Designing a minibinder against a Segatella HEPN domain-containing protein

The target is a HEPN domain-containing protein from Segatella. The site is a mostly helical face, where alanines, tyrosines and aliphatic side chains lie among charged ones. The binder is a 91-residue minibinder that lays two helices across it. All structures and binding outcomes here are computed predictions, and none has been measured.

Target sequence: MKNGYVETAANRLYYAAYYAVSALLISYKYEASTHNGVIQMFGKVFLRNNIIDKKYGKTFNQLFSLRLTGDYEDRHILDMETEVLPLVEPAKELIDLVSEMAKKQLKELTL

Starting binder: SSEIEEILKELEELEKDIEKSLDDIKEAFSELRKKIKELEKRYSEEMSEEEYVEEVGDALQMMEFLQKIRRILKELLEEFREIREELERRQ

Predicted starting complex, target first:
């Protein structure tokens, strides 16, 4: 019973980051339509070129891993206090950074 | 402007996806509130005061965590809407 809510929290936290990173990629006109594609393109464009600190890539990968555990992997039961809660603040920081970057880029695309 | 129109379509799809995620959290809130009501019915007959306090506390703690995530998603949704409206205004 508790495990279903922990998985929901982890999935929604990951998806919040995923949507923010997706908006950043859209703002720079990069195409990525799968979860792995978004992660790969984020790494190639922003992390490899040192535009965004690599710690944010680590955060995004950690969030993605939580999703896989809940959706795809057998039988690792997520613990809210040790596995999900510690990622909430890092996820917020990642989301704020990339959504602000996307906002600035999209404003510069105005006619 | 065709480039901007494509961006607008993609942003609108992200907004719809965020709205679905918010609906999932809303459903989780509803289920947690229902659980608390069920715990109240069981308390005097089926569980100790200590068990009741712990179970209700766990449910309330989970709602608090989901609320943090809900706030993050709502802020993101509003930011995307503002950006899209600004782009549409300039079209």
């Amino acid at each position: 019973m508790k495990n279903g809510y922990v998985e929901t929290a982890a999935n929604r936290l990951y998806y919040a980051a995923y949507y923010a990173v997706s908006a950043l990629l859209i703002s720079y006109k990069y195409e990525a339509s799968t979860h792995n594609g978004v992660i790969q393109m984020f790494g190639k464009v922003f992390l490899r070129n040192n535009i965004i600190d690599k710690k944010y890539g680590k955060t995004f990968n950690q969030l993605f891993s939580l999703r896989l555990t809940g959706d795809y992997e057998d039988r690792h039961i997520l613990d809210m206090e040790t596995e999900v809660l510690p990622l909430v603040e890092p996820a917020k920081e990642l989301i704020d950074l990339v959504s602000e970057m996307a906002k600035k880029q999209l404003k510069e695309l105005t006619l | 402007s065709s480039e901007i129109e494509e961006i607008l379509k993609e942003l609108e799809e992200l907004e719809k996806d965020i709205e679905k995620s918010l609906d999932d959290i809303k459903e989780a809130f509803s289920e947690l509130r229902k659980k608390i009501k069920e715990l109240e019915k069981r308390y005097s007959e089926e569980m100790s005061e200590e068990e009741y306090v712990e179970e209700v506390g766990d449910a309330l703690q989970m709602m608090e965590f989901l609320q943090k995530i809900r706030r993050i998603l709502k802020e993101l949704l509003e930011e995307f809407r503002e950006i899209r409206e600004e782009l549409e205004r300039r079209q």

At the start, the binder's first helix runs past target K29, I26, Y19, R12 and Y5. Its second returns from target K2 and M80, over A9, A16 and A23, to L106 and T110. Changes always refer to binder positions, and each variant is built on the best design so far, the reference.

The first variant changes D to G at position 17 and A to S at position 28, and scores above the starting design. Glycine gives up the aspartate's packing on target Y19 but keeps the backbone hydrogen bond, while serine lies against target Y5 as alanine did. These contacts offer no clear reason for the gain. Both changes enter the reference.

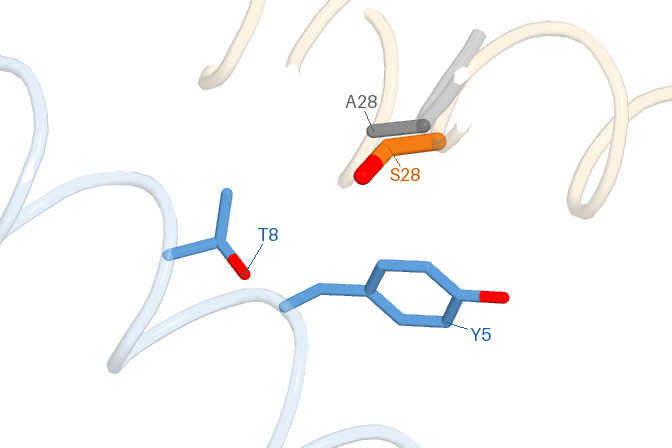
A to S at position 28 near target Y5 and T8, with the old side chain gray, the new one orange and target residues blue. These views use one predicted model apiece and draw its polar contacts as dashes; some don't hold up in repeat predictions, and the text doesn't count them.

Changing M to L at position 62 scores far below the reference. Methionine reaches target Y5, V6 and M80; the shorter, branched leucine meets K2 and Y5 instead. The lost hydrophobic reach may matter in this background, and methionine stays.

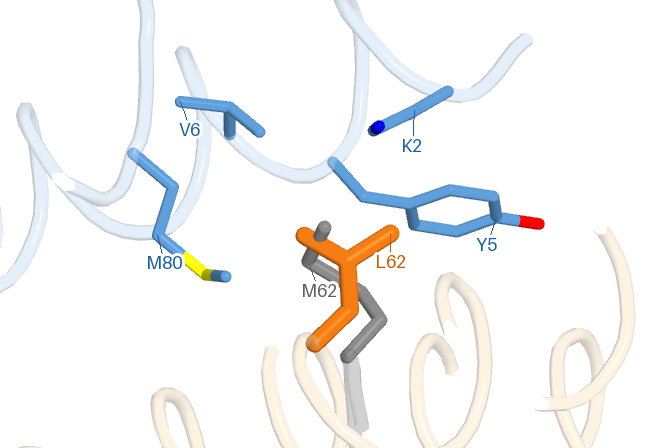
M to L at position 62, with target K2, Y5, V6 and M80.

With I to V at position 7 and D to N at position 58, the variant ranks lower. Valine keeps the contacts with target I26 and L106, but neutral asparagine loses the salt bridge to target K2 and hardly meets it. That is a plausible cost, though the changes are not separated.

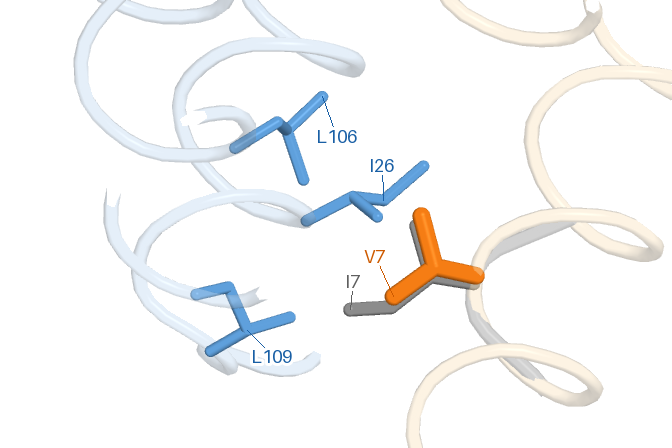
I to V at position 7, beside target I26, L106 and L109.

Next come E to S at position 31 and L to V at position 76, a pair far inferior by the score. Serine preserves the hydrogen bond to target Y5. Leucine had covered target A16, A20 and I95, whereas valine only grazes I95. Alanines leave room that a partner must fill, and valine is probably too short.

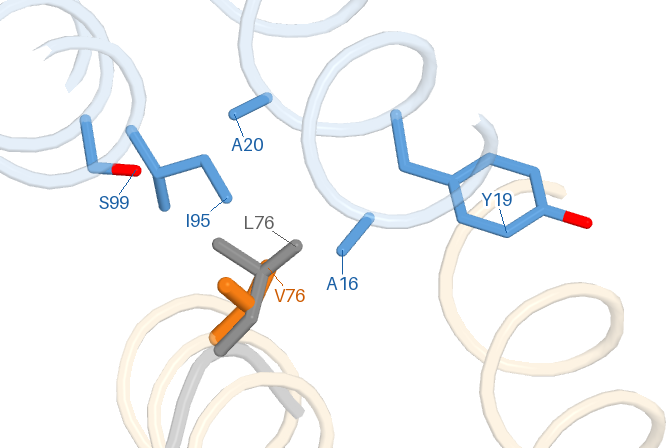
L to V at position 76, with target A16, Y19, A20 and I95.

A variant with I to Y at position 7 and L to T at position 87 ranks much lower. Tyrosine keeps target I26 but trades L106 for K29 and L109. The small, polar threonine also leaves L106 and just brushes T110. Both changes thus withdraw aliphatic packing from one target leucine, which may explain the drop.

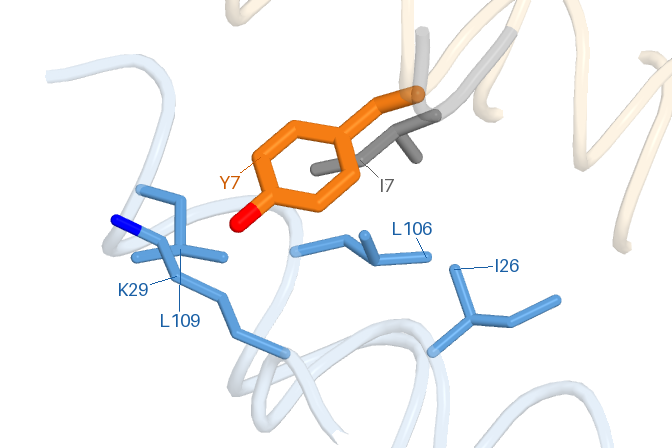
I to Y at position 7, near target I26, K29, L106 and L109.

E to S at position 3, I to R at position 69 and F to L at position 80 together score far below the reference. The complex cannot be modelled with confidence, so only the old contacts are informative. Glutamate paired with target K29, isoleucine sat on A9, R12 and L13, and phenylalanine on Y19 and A23. Arginine would bring positive charge into a largely nonpolar spot beside target R12, but any of the changes could contribute.

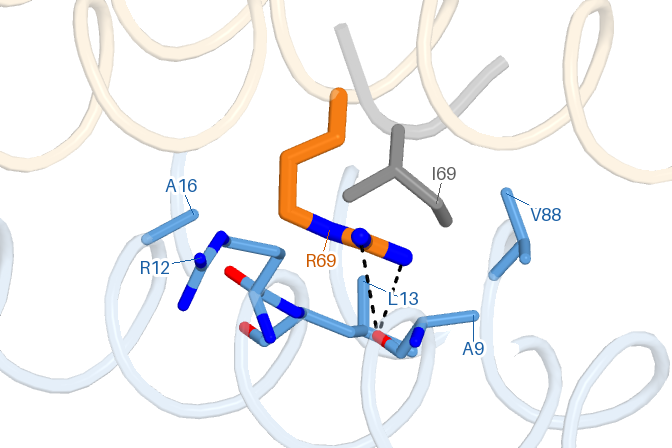
I to R at position 69, with target A9, R12, L13 and A16.

The variant carrying L to Y at position 32, F to I at position 65 and L to R at position 87 is inferior by the score. Tyrosine leaves target Y5 and only skims V6. Of the phenylalanine's partners, target A9, M80, V84 and L85, isoleucine retains just L85. Arginine keeps target T110 but loses L106. Packing thins at every changed position, so the cost may be shared.

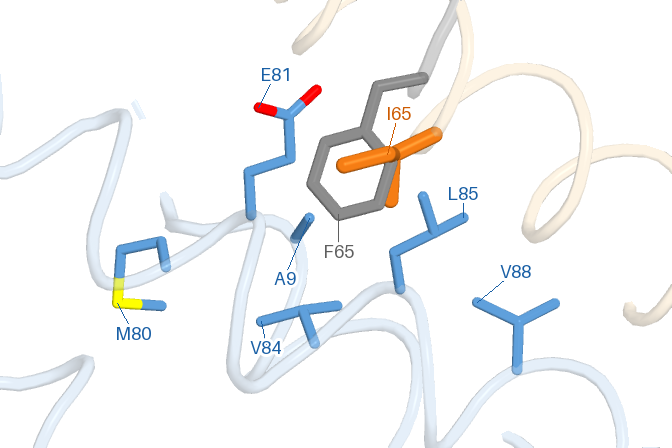
F to I at position 65, among target A9, M80, V84 and L85.

Pairing F to L at position 80 with R to E at position 90 ranks far lower. Leucine loses the ring's contact with target Y19 and scarcely reaches A23. Glutamate still rests on target T110 but lacks arginine's hydrogen bond to it. Both variants with leucine at 80 have fared badly, suggesting that the ring matters, although neither isolates it.

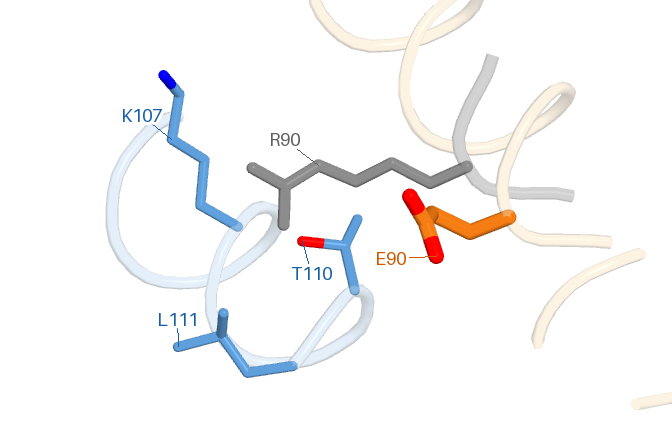
R to E at position 90, near target K107, T110 and L111.

On its own, I to M at position 83 scores above the reference. Isoleucine touched only target K103, while methionine extends to A23, S99, A102 and L106 as well. Its long, flexible chain appears to fill a recess between target helices that isoleucine cannot enter. Methionine is carried forward.

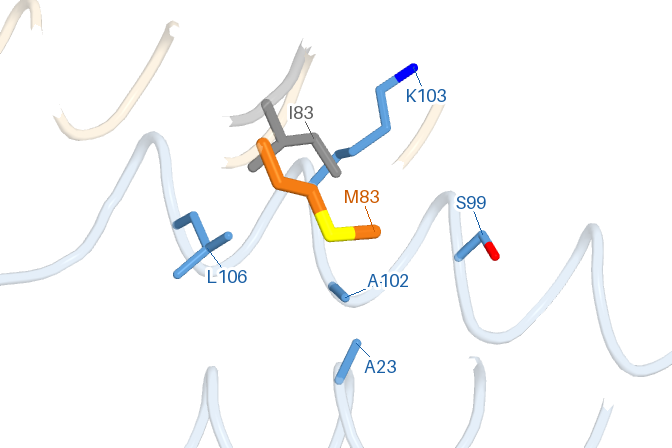
I to M at position 83, with target A23, S99, A102, K103 and L106.

I to V at position 69, E to N at position 79 and R to K at position 90 rank about level with the reference, which stands. Valine keeps target A9, R12 and L13. Asparagine replaces a salt bridge to target K103 with a hydrogen bond and adds contact with S99. Lysine gives up hydrogen bonds to the target backbone at L106, K107 and L109 and rests on T110. Small gains and losses could be cancelling.

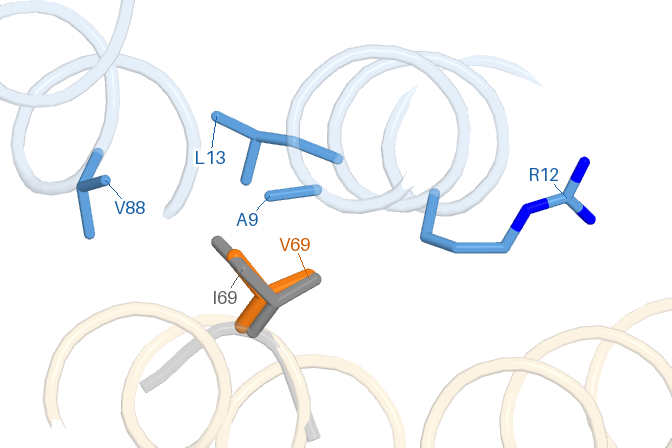
I to V at position 69, beside target A9, R12, L13 and V88.

A single change of M to L at position 83 is far inferior by the score. Leucine holds target K103 and L106 but loses A23, S99 and A102. With both branched residues falling short, reach and shape seem to count here more than hydrophobicity alone. The reference keeps methionine.

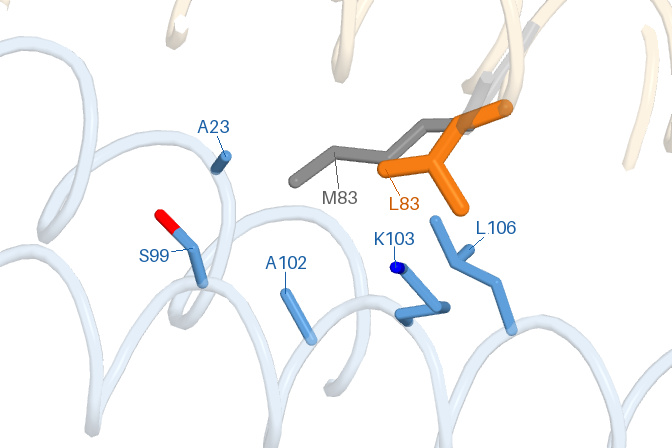
M to L at position 83, with target A23, S99, A102, K103 and L106.

With I to L at position 25, E to R at position 75 and E to L at position 86, the variant scores about the same and is not adopted. Position 25 still packs against target R12. Arginine turns a likely repulsion with target D96 into a salt bridge but forfeits the one to K92. Position 86 moves from target K107 to K103. These look like even exchanges.

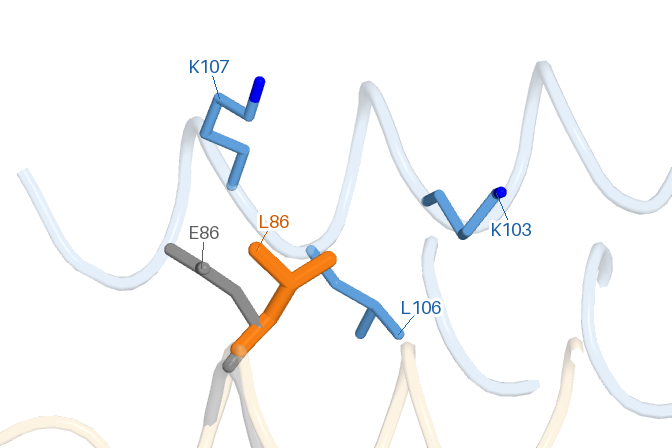
E to L at position 86, near target K103, L106 and K107.

E to K at position 10, D to I at position 24 and E to N at position 79 together rank higher than the reference. Lysine stays on target I26 and gains a salt bridge to target E31. Isoleucine replaces a salt bridge to target R12 with packing, which arginine's long stem can offer. Asparagine again meets target S99 and hydrogen bonds to K103. It appeared earlier in a level variant, hinting that the other changes contribute, but none is isolated. All three are carried forward.

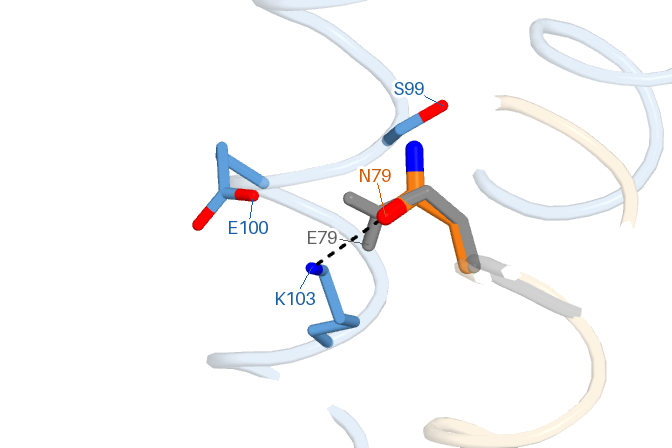
E to N at position 79, with target S99, E100 and K103.

The combination of I to V at position 18, K to M at position 68 and E to I at position 86 ranks alongside the reference without replacing it. Valine keeps target Y19, methionine adds target V88 to L85, and isoleucine adds K103 and L106 to K107. Some neighbouring contacts are lost, and the extra nonpolar packing brings no net predicted benefit.

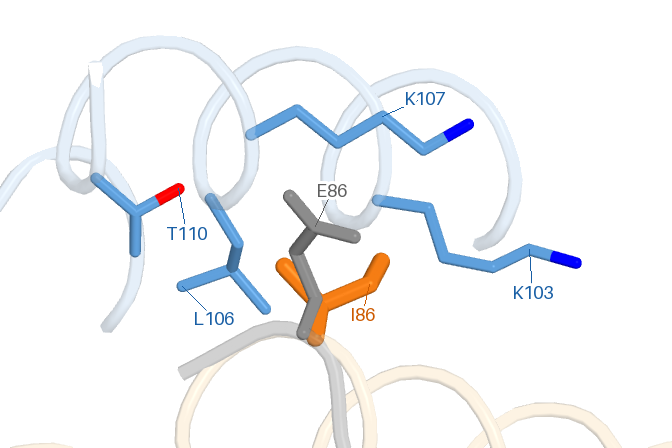
E to I at position 86, beside target K103, L106, K107 and T110.

L to V at position 11, E to K at position 45 and F to L at position 65 also score about level, leaving the reference in place. Valine loses target A23, and position 45, in the binder's loop, makes no lasting target contact with either residue. Unlike the earlier isoleucine, leucine at 65 preserves target A9, M80, V84 and L85, so covering this patch does not seem to require a ring.

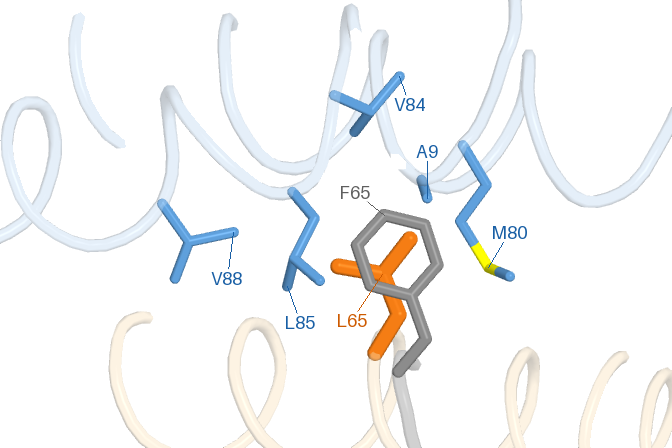
F to L at position 65, among target A9, M80, V84 and L85.

M to L at position 62, now made on the updated reference, scores about the same and is not kept. Leucine again holds target K2 and Y5 and loses V6 and M80, yet the earlier large penalty is absent. The contacts do not explain the difference, so any advantage of methionine here is uncertain and may depend on the background.

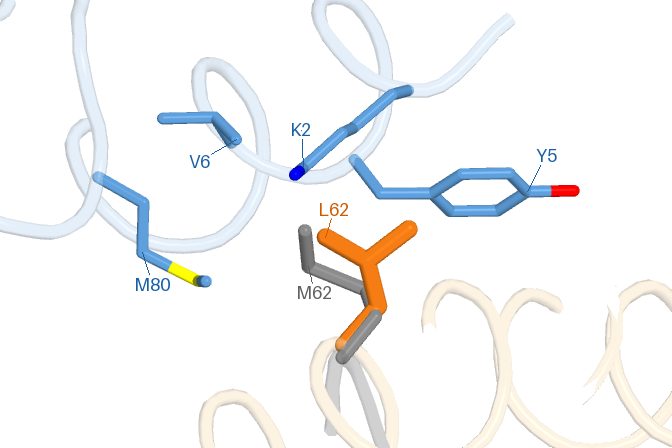
M to L at position 62, with target K2, Y5, V6 and M80.

The best design is therefore the reference carrying K10, G17, I24, S28, N79 and M83. It ranks far higher than the start, and its interface is predicted with confidence.

Final binder: SSEIEEILKKLEELEKGIEKSLDIIKESFSELRKKIKELEKRYSEEMSEEEYVEEVGDALQMMEFLQKIRRILKELLENFREMREELERRQ

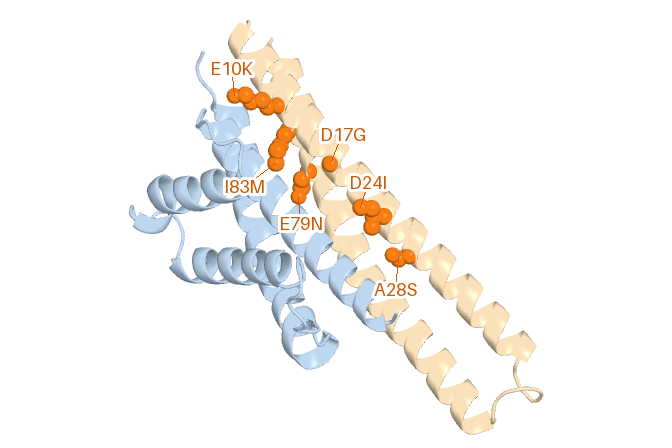
The final complex, with the target pale blue, the binder pale orange and side chains that differ from the start as orange spheres.

For this target, the predictions favor nonpolar side chains long enough to reach its small residues. The clearest case is methionine at binder position 83, entering between target A23, A102 and L106, where isoleucine and leucine both rank lower. Grouped changes suggest keeping leucine at 76 over target A16 and A20, phenylalanine at 80 against Y19, and leucine at 87 on L106. Position 65 appears to accept phenylalanine or leucine, and 69 isoleucine or valine. Methionine at 62 is the safer choice, on mixed evidence.

Around that core, the predictions favor binder K10 near target E31, I24 on target R12 and N79 beside target K103 as a set, and likewise binder G17 with S28. They argue against shortening the side chains at 76 and 80, placing polar residues at 87 or introducing charge at 69, and they show no clear reward for adding nonpolar contacts at 68 and 86.